Substitutions in an antibody Fv directed at glutaredoxin

The target is glutaredoxin from Roseateles: MNTFRKTWLPLIVVAALAWGAAWGLRSWQAADQASRLQAAVKPGDIVMLSSTTCYFCAKARSWLNAHAVPHRECFIETDAACLAQFQALQAQGTPTFVVRGRRVVGFDREAILAALEP

The starting antibody Fv, with its heavy and light chains each numbered sequentially: VH: EVQLVQSGAEVKKPGASVKVSCKASGYTSTQYYFYWVRQAPGQGLEWIGEIYNLDGDANFNEKFKSRATLTVDTSTSTAYLELSSLRSEDTAVYYCARQDFEVYWGQGTLVTVSS VL: DIQMTQSPSSLSASVGDRVTITCKASQNIKGFLAWFQQKPGKAPKGLIRSADILESGVPSRFSGSGSGTDFTLTISSLQPEDFATYYCQQYYDDPYTFGQGTKVEIK

All structures and binding outcomes described here come from computation, and none has been measured.

Mutant 1. Light S50A, in CDR-L2, ranks worse than the starting design. Light Ser50 rests against target Thr53, and alanine keeps the small size while giving up the hydroxyl. A polar group may suit the neighboring threonine, but the mutant cannot be placed on the target with confidence, so this is only an inference. The starting design remains the incumbent, the best design so far and the parent of the next mutant.

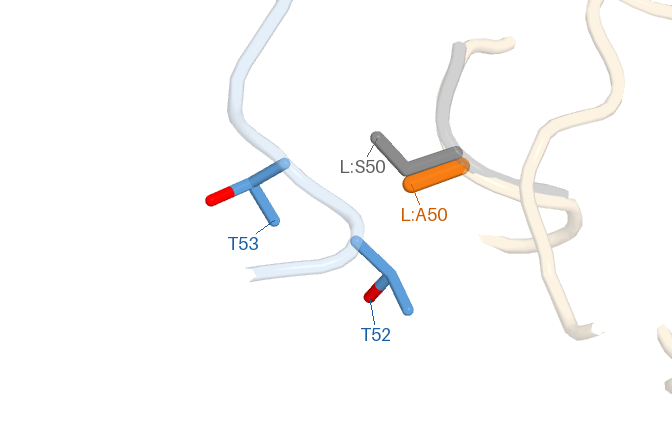
Light S50A, overlaid on the incumbent's pose, with the old side chain in gray, the new one in orange, and target Thr52 and Thr53 in blue. Each close-up shows one of several predicted models, with close polar atoms joined by dashes; the text counts only contacts that most of the models share.

Mutant 2. Heavy Y52N in CDR-H2 and light Y92P in CDR-L3 are together predicted to weaken binding greatly. Heavy Tyr52 only grazes target Arg109, whereas light Tyr92 lies against target Arg61 and forms a backbone hydrogen bond with it. Proline removes the aromatic face and restricts the backbone, so it could disturb both interactions. With no reliable model of the complex and two substitutions at once, the loss cannot be assigned to either.

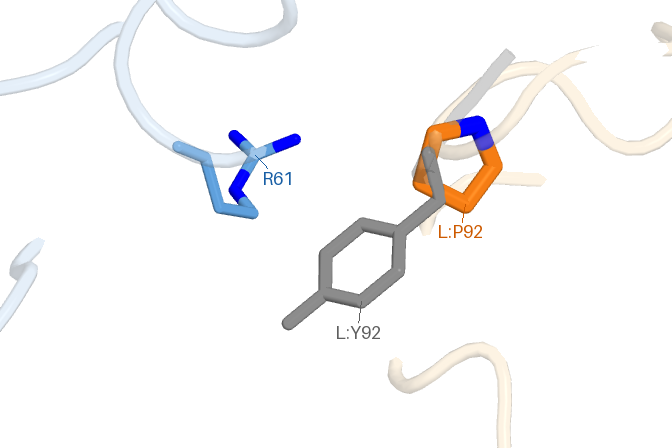
Light Y92P beside target Arg61.

Mutant 3. Light S50T with light Y92V comes out far behind in the prediction. Threonine adds a methyl group where the serine meets target Thr53, and valine replaces the broad ring on target Arg61 with a short, branched side chain. Crowding at the first site and lost surface at the second are both plausible, but the binding geometry is too uncertain to distinguish them. Neither substitution is kept.

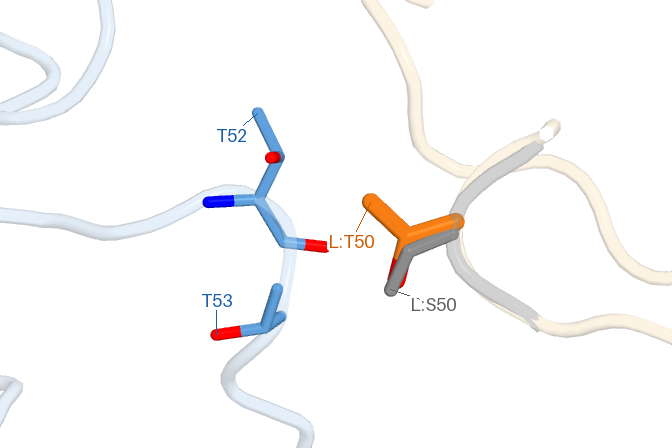
Light S50T, overlaid on the incumbent's pose, near target Thr52 and Thr53.

Mutant 4. Light Y96L, in CDR-L3, is predicted to strengthen binding and becomes the incumbent. The tyrosine packs against target Lys59 and hydrogen-bonds to target Ser62, while the leucine only brushes target Tyr55 and Lys59. Nearby, light Asp94 gains a salt bridge to target Lys59, and light Asp93 loses its hydrogen bond to target Asn65. The leucine's own contacts do not explain the gain, which may come from the way the loop settles around a smaller residue.

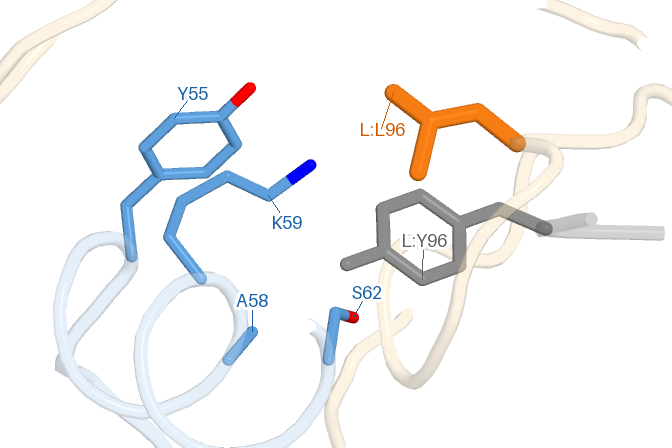
Light Y96L among target Tyr55, Ala58, Lys59 and Ser62.

Mutant 5. With heavy Y33I in CDR-H1 and heavy Q99Y in CDR-H3, the modelled interface deteriorates. Heavy Tyr33 touches target Tyr55, Phe56 and Lys59, and isoleucine keeps the latter two. Heavy Tyr99 lies against target Tyr55, as the glutamine does. The salt bridge from light Asp94 to target Lys59 gives way to one from heavy Asp57, and light Ser50 gains a hydrogen bond to target Thr52. Reduced aromatic packing at heavy position 33 may be the cost, although the pair does not isolate it.

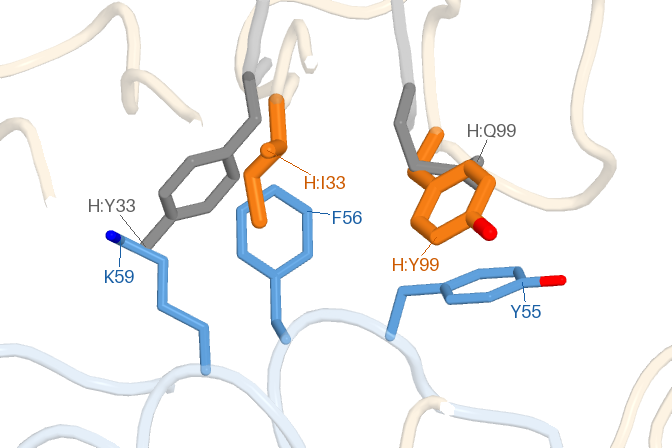
Heavy Y33I and heavy Q99Y with target Tyr55, Phe56 and Lys59.

Mutant 6. Light Y92W ranks about level with the incumbent. Tryptophan preserves the backbone hydrogen bond and the packing at target Arg61, and it also reaches target Phe75. Light Ser50 gains a hydrogen bond to target Thr52. Either aromatic ring seems to offer the arginine a suitable flat surface, but the added contacts bring no clear advantage, and the tyrosine stays.

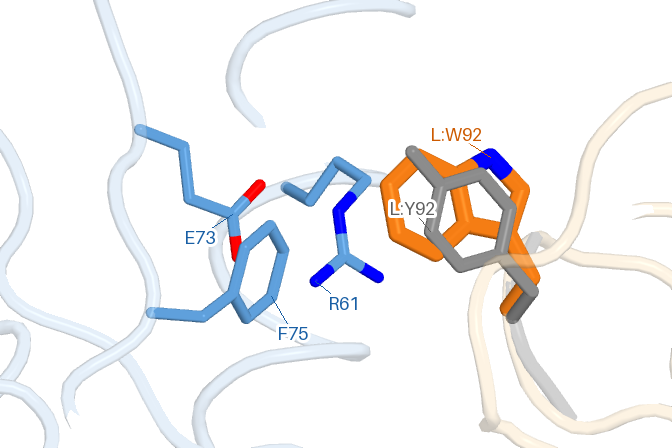
Light Y92W near target Arg61, Glu73 and Phe75.

Mutant 7. Light D94S, in CDR-L3, leaves predicted binding essentially unchanged. Serine retains the backbone hydrogen bond to target Ser62 but loses the salt bridge to target Lys59, while light Asp93 regains its hydrogen bond to target Asn65. The salt bridge thus appears dispensable, perhaps because its attraction is offset by the cost of drawing charges out of water, or because the recovered bond compensates. The incumbent stands.

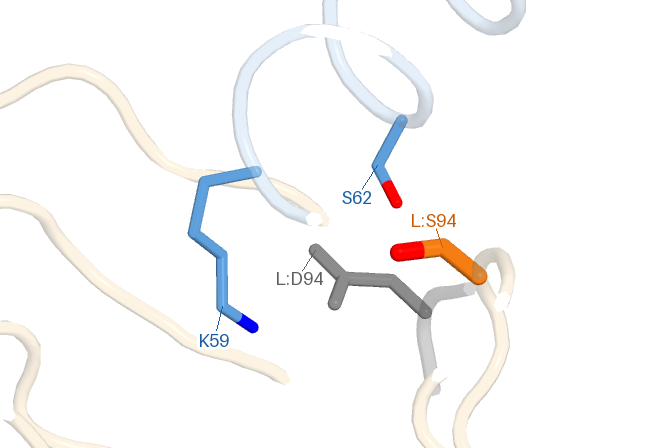
Light D94S beside target Lys59 and Ser62.

Mutant 8. Light Y91F, also in CDR-L3, is computed to be roughly neutral. Light Tyr91 packs against target Tyr55, whereas phenylalanine makes only glancing contact with target Thr52, Tyr55 and Ala58. The hydroxyl and the closer packing that accompanies it seem to contribute little. The substitution is not carried forward.

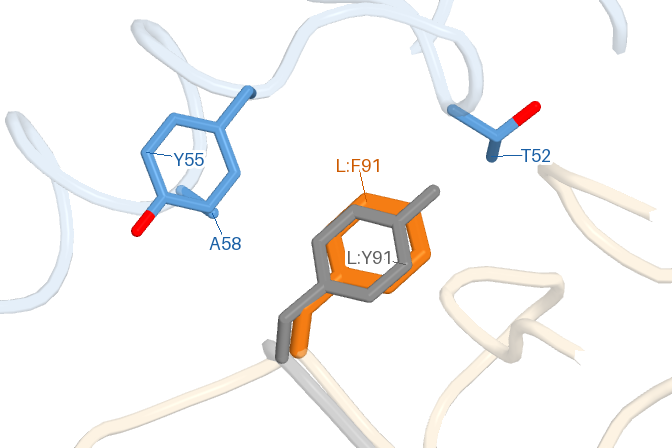
Light Y91F with target Thr52, Tyr55 and Ala58.

Mutant 9. Light D94Y comes out ahead in the prediction. The aspartate's salt bridge to target Lys59 and backbone hydrogen bond to target Ser62 are replaced by packing of the tyrosine against that serine, and light Asp93 recovers its bond to target Asn65. Light D94S also removes the charge and restores that bond, without benefit, so the gain probably comes from laying the tyrosine on the target helix. The new incumbent carries light D94Y and Y96L.

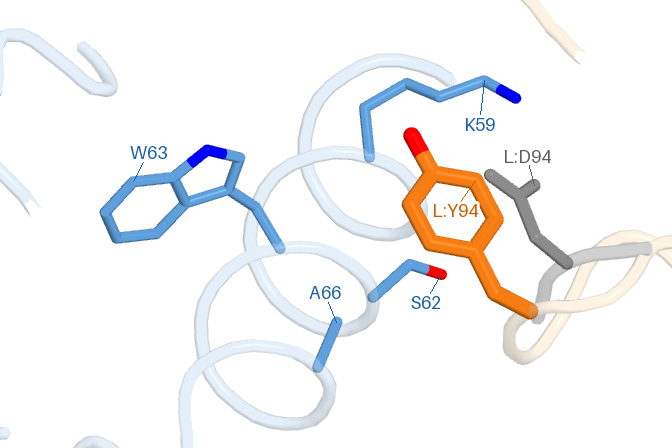
Light D94Y among target Lys59, Ser62, Trp63 and Ala66.

Mutant 10. Heavy Q99F combined with light Y92I is computed to be strongly unfavorable. In the incumbent, heavy Gln99 contacts target Tyr55, while light Tyr92 lies on target Arg61 and makes backbone hydrogen bonds to it and to target Ser62. The mutant yields no trustworthy pose. The result fits a need for an aromatic residue at light position 92, but the loss of the polar glutamine may also contribute.

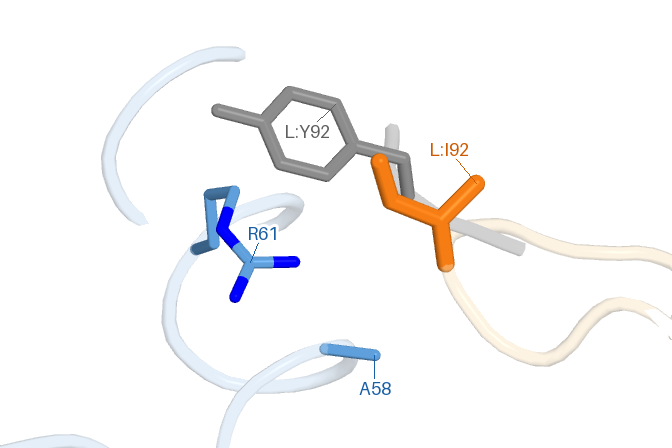
Light Y92I near target Ala58 and Arg61.

Mutant 11. Heavy D57L, in CDR-H2, ranks far worse than the incumbent. Heavy Asp57 forms a salt bridge with target Arg109 and a hydrogen bond with target Trp63. A leucine side chain has a similar branched shape but can make neither interaction. Although its placement is unresolved, this single substitution suggests that the carboxylate facing the arginine matters much more than the one given up at light position 94.

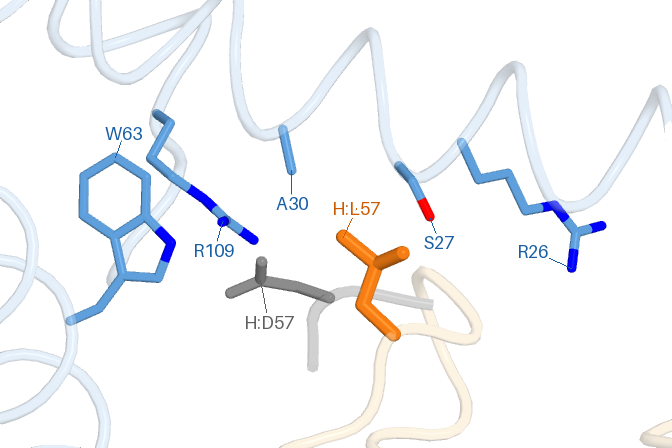
Heavy D57L with target Arg26, Ser27, Ala30, Trp63 and Arg109.

Mutant 12. Light D93E, in CDR-L3, is predicted to weaken binding sharply. Aspartate hydrogen-bonds to target Asn65, whereas glutamate merely skims target Ser62 and Asn65. The charge is the same, so the extra methylene presumably puts the carboxylate out of register with the helix. The missing bond alone does not explain so large a loss, since mutant 4 also lacks it and still ranks better than its parent.

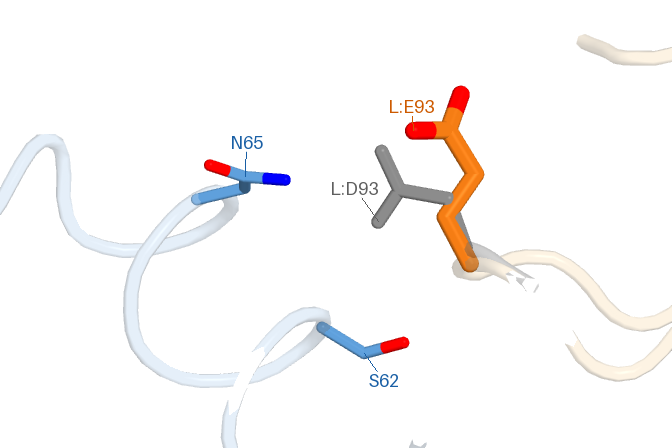
Light D93E beside target Ser62 and Asn65.

Mutant 13. With light F32E, in CDR-L1, the design falls far behind in the prediction. Light Phe32 sits in a patch formed by target Thr52, Ala58, Arg61 and Phe75, where a loop, a helix and a strand meet. Glutamate could in principle pair with the arginine, but no dependable complex emerges. The likely explanation is that it removes the ring spanning this patch and brings a charge against largely nonpolar surfaces.

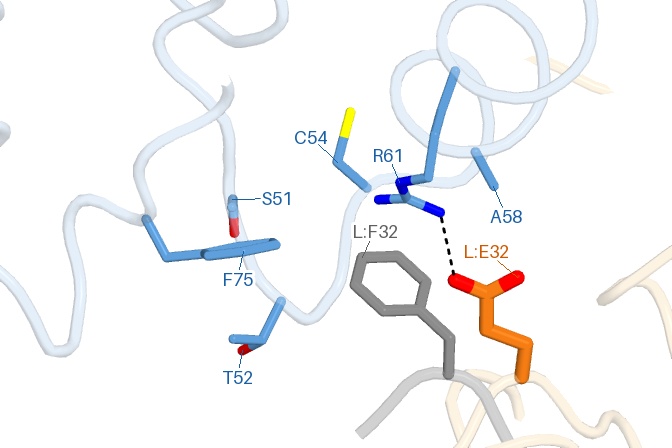
Light F32E among target Ser51, Thr52, Cys54, Ala58, Arg61 and Phe75.

Mutant 14. When heavy N59Y, in CDR-H2, accompanies light Y94L, the modelled interface deteriorates markedly. Heavy Asn59 scarcely reaches target Trp63 and His67, while the tyrosine hydrogen-bonds to target Trp63 and packs against it, Ala66 and His67. Light Leu94 still touches target Ser62. Heavy Asp55 gains contact with target Ala30, and heavy Tyr33 loses contact with target Tyr55. The added contacts do not make a better design, and this pair alone cannot show which substitution is responsible.

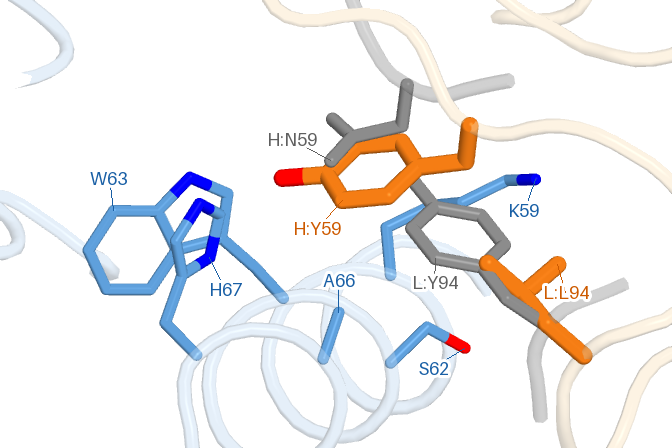
Heavy N59Y and light Y94L with target Lys59, Ser62, Trp63, Ala66 and His67.

Mutant 15. Light Y94L on its own ranks far worse than the incumbent. Leucine packs against target Ser62 as tyrosine does, but light Asp93 loses its hydrogen bond to target Asn65. Hydrophobic bulk is apparently not enough here, and the flat ring or its hydroxyl may seat the loop in a way that leucine cannot. This substitution could account for the loss in mutant 14, which leaves the effect of heavy N59Y undetermined. Light Tyr94 stays.

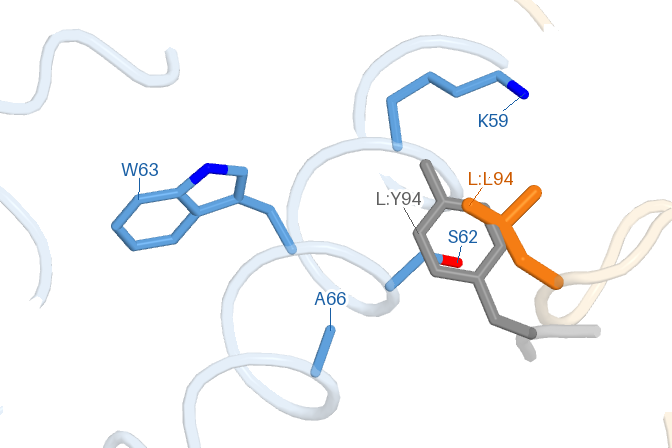
Light Y94L near target Lys59, Ser62, Trp63 and Ala66.

Mutant 16. Light Y92R is computed to be highly unfavorable. It replaces the residue that lies on target Arg61 and makes backbone hydrogen bonds to target Arg61 and Ser62, and the new contacts cannot be modelled reliably. Loss of the ring and repulsion between the arginines are both reasonable causes. Here a large loss is traced to light position 92 alone, where tryptophan is the only replacement seen to be tolerated.

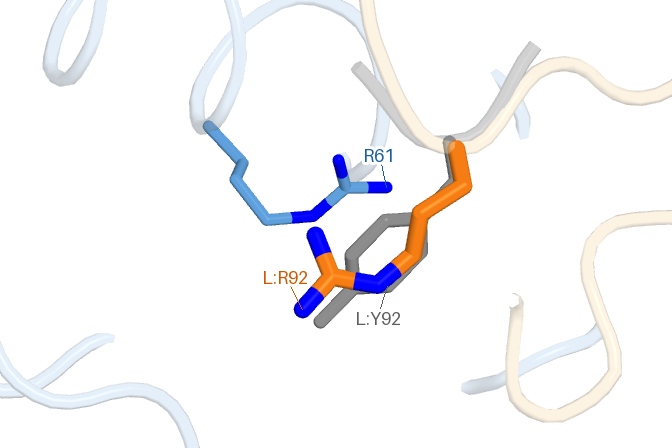
Light Y92R beside target Arg61.

Mutant 17. With heavy N59G and light L96Y, the modelled interface improves, and both pass into the incumbent. Glycine gives up the asparagine's faint contacts with target Trp63 and His67. The restored light Tyr96 hydrogen-bonds to target Ser62, where the leucine only grazes target Lys59. Heavy Asp57 gains packing against target Arg109, and heavy Tyr33 loses its contact with target Tyr55. Since leucine is favored over tyrosine in mutant 4, either the glycine supplies the gain, perhaps by making room, or the preference at light position 96 shifts with its surroundings, which now include light Tyr94.

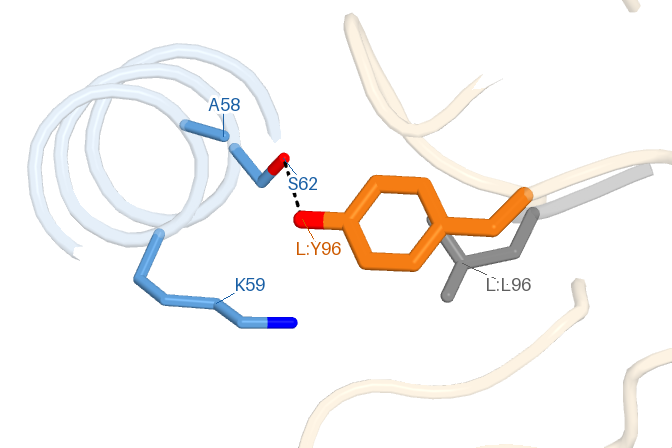
Light L96Y with target Ala58, Lys59 and Ser62.

Mutant 18. Heavy Y33F is predicted to weaken binding. In this incumbent, heavy Tyr33 packs against target Phe56 and Lys59 and hydrogen-bonds to target Arg109. Phenylalanine keeps that packing and adds target Tyr55, but loses the bond. Heavy Glu50 trades packing on target Lys59 for a hydrogen bond to target Tyr55, heavy Asp57 gains a salt bridge to target Lys59, and light Ser50 bonds to the backbone of target Thr52. These rearrangements apparently fail to repay the loss of the hydroxyl, and the tyrosine is retained.

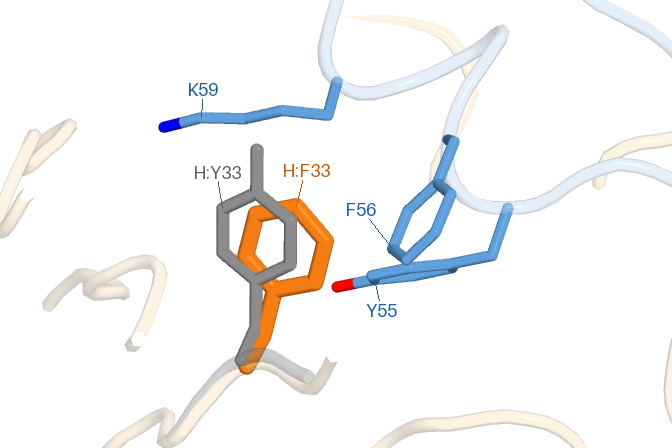
Heavy Y33F, with the incumbent overlaid on the mutant's pose, near target Tyr55, Phe56 and Lys59.

The best design overall is mutant 17: VH: EVQLVQSGAEVKKPGASVKVSCKASGYTSTQYYFYWVRQAPGQGLEWIGEIYNLDGDAGFNEKFKSRATLTVDTSTSTAYLELSSLRSEDTAVYYCARQDFEVYWGQGTLVTVSS VL: DIQMTQSPSSLSASVGDRVTITCKASQNIKGFLAWFQQKPGKAPKGLIRSADILESGVPSRFSGSGSGTDFTLTISSLQPEDFATYYCQQYYDYPYTFGQGTKVEIK

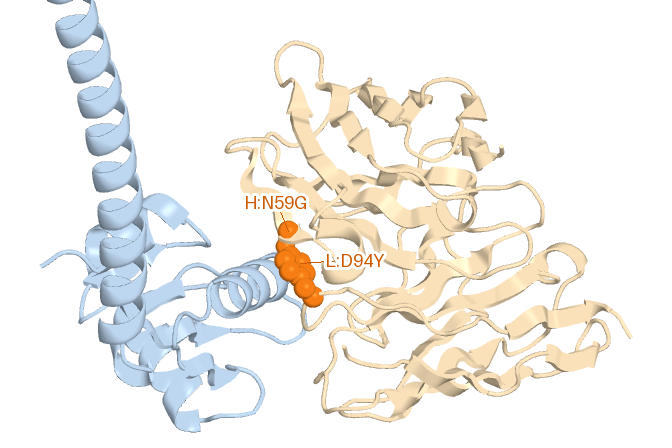
The whole final complex, with the target in pale blue, the binder in pale orange, and the side chains that differ from the start as orange spheres.

This design ranks far better than the start in the prediction, and its interface is modelled with confidence. It differs only by light D94Y and heavy N59G, because light position 96 has returned to tyrosine.

Against this target, the predictions favor aromatic side chains along the helix running from target Tyr55 to Ala66. Light Phe32 fills the patch between target Thr52, Ala58, Arg61 and Phe75, tyrosine or tryptophan at light position 92 covers target Arg61, and light Tyr94 lies on target Ser62. Heavy Tyr33 offers its ring to target Phe56 and Lys59 and its hydroxyl to target Arg109.

The predictions also favor closely fitted polar partners, notably heavy Asp57 at target Arg109, light Asp93 at target Asn65 and light Ser50 at target Thr53. Heavy Glu50 and Asp55 form salt bridges with target Lys59 and Arg109, respectively, but are untested. Heavy Gly59 and light Tyr96 are supported as a pair. The substitutions to avoid put glutamate at light position 32 or arginine at 92, lengthen light Asp93, replace heavy Asp57 or light Tyr94 with leucine, or remove the hydroxyl of heavy Tyr33 or light Ser50. Proline and branched aliphatic residues at light position 92 are also suspect, although they appear only alongside other substitutions.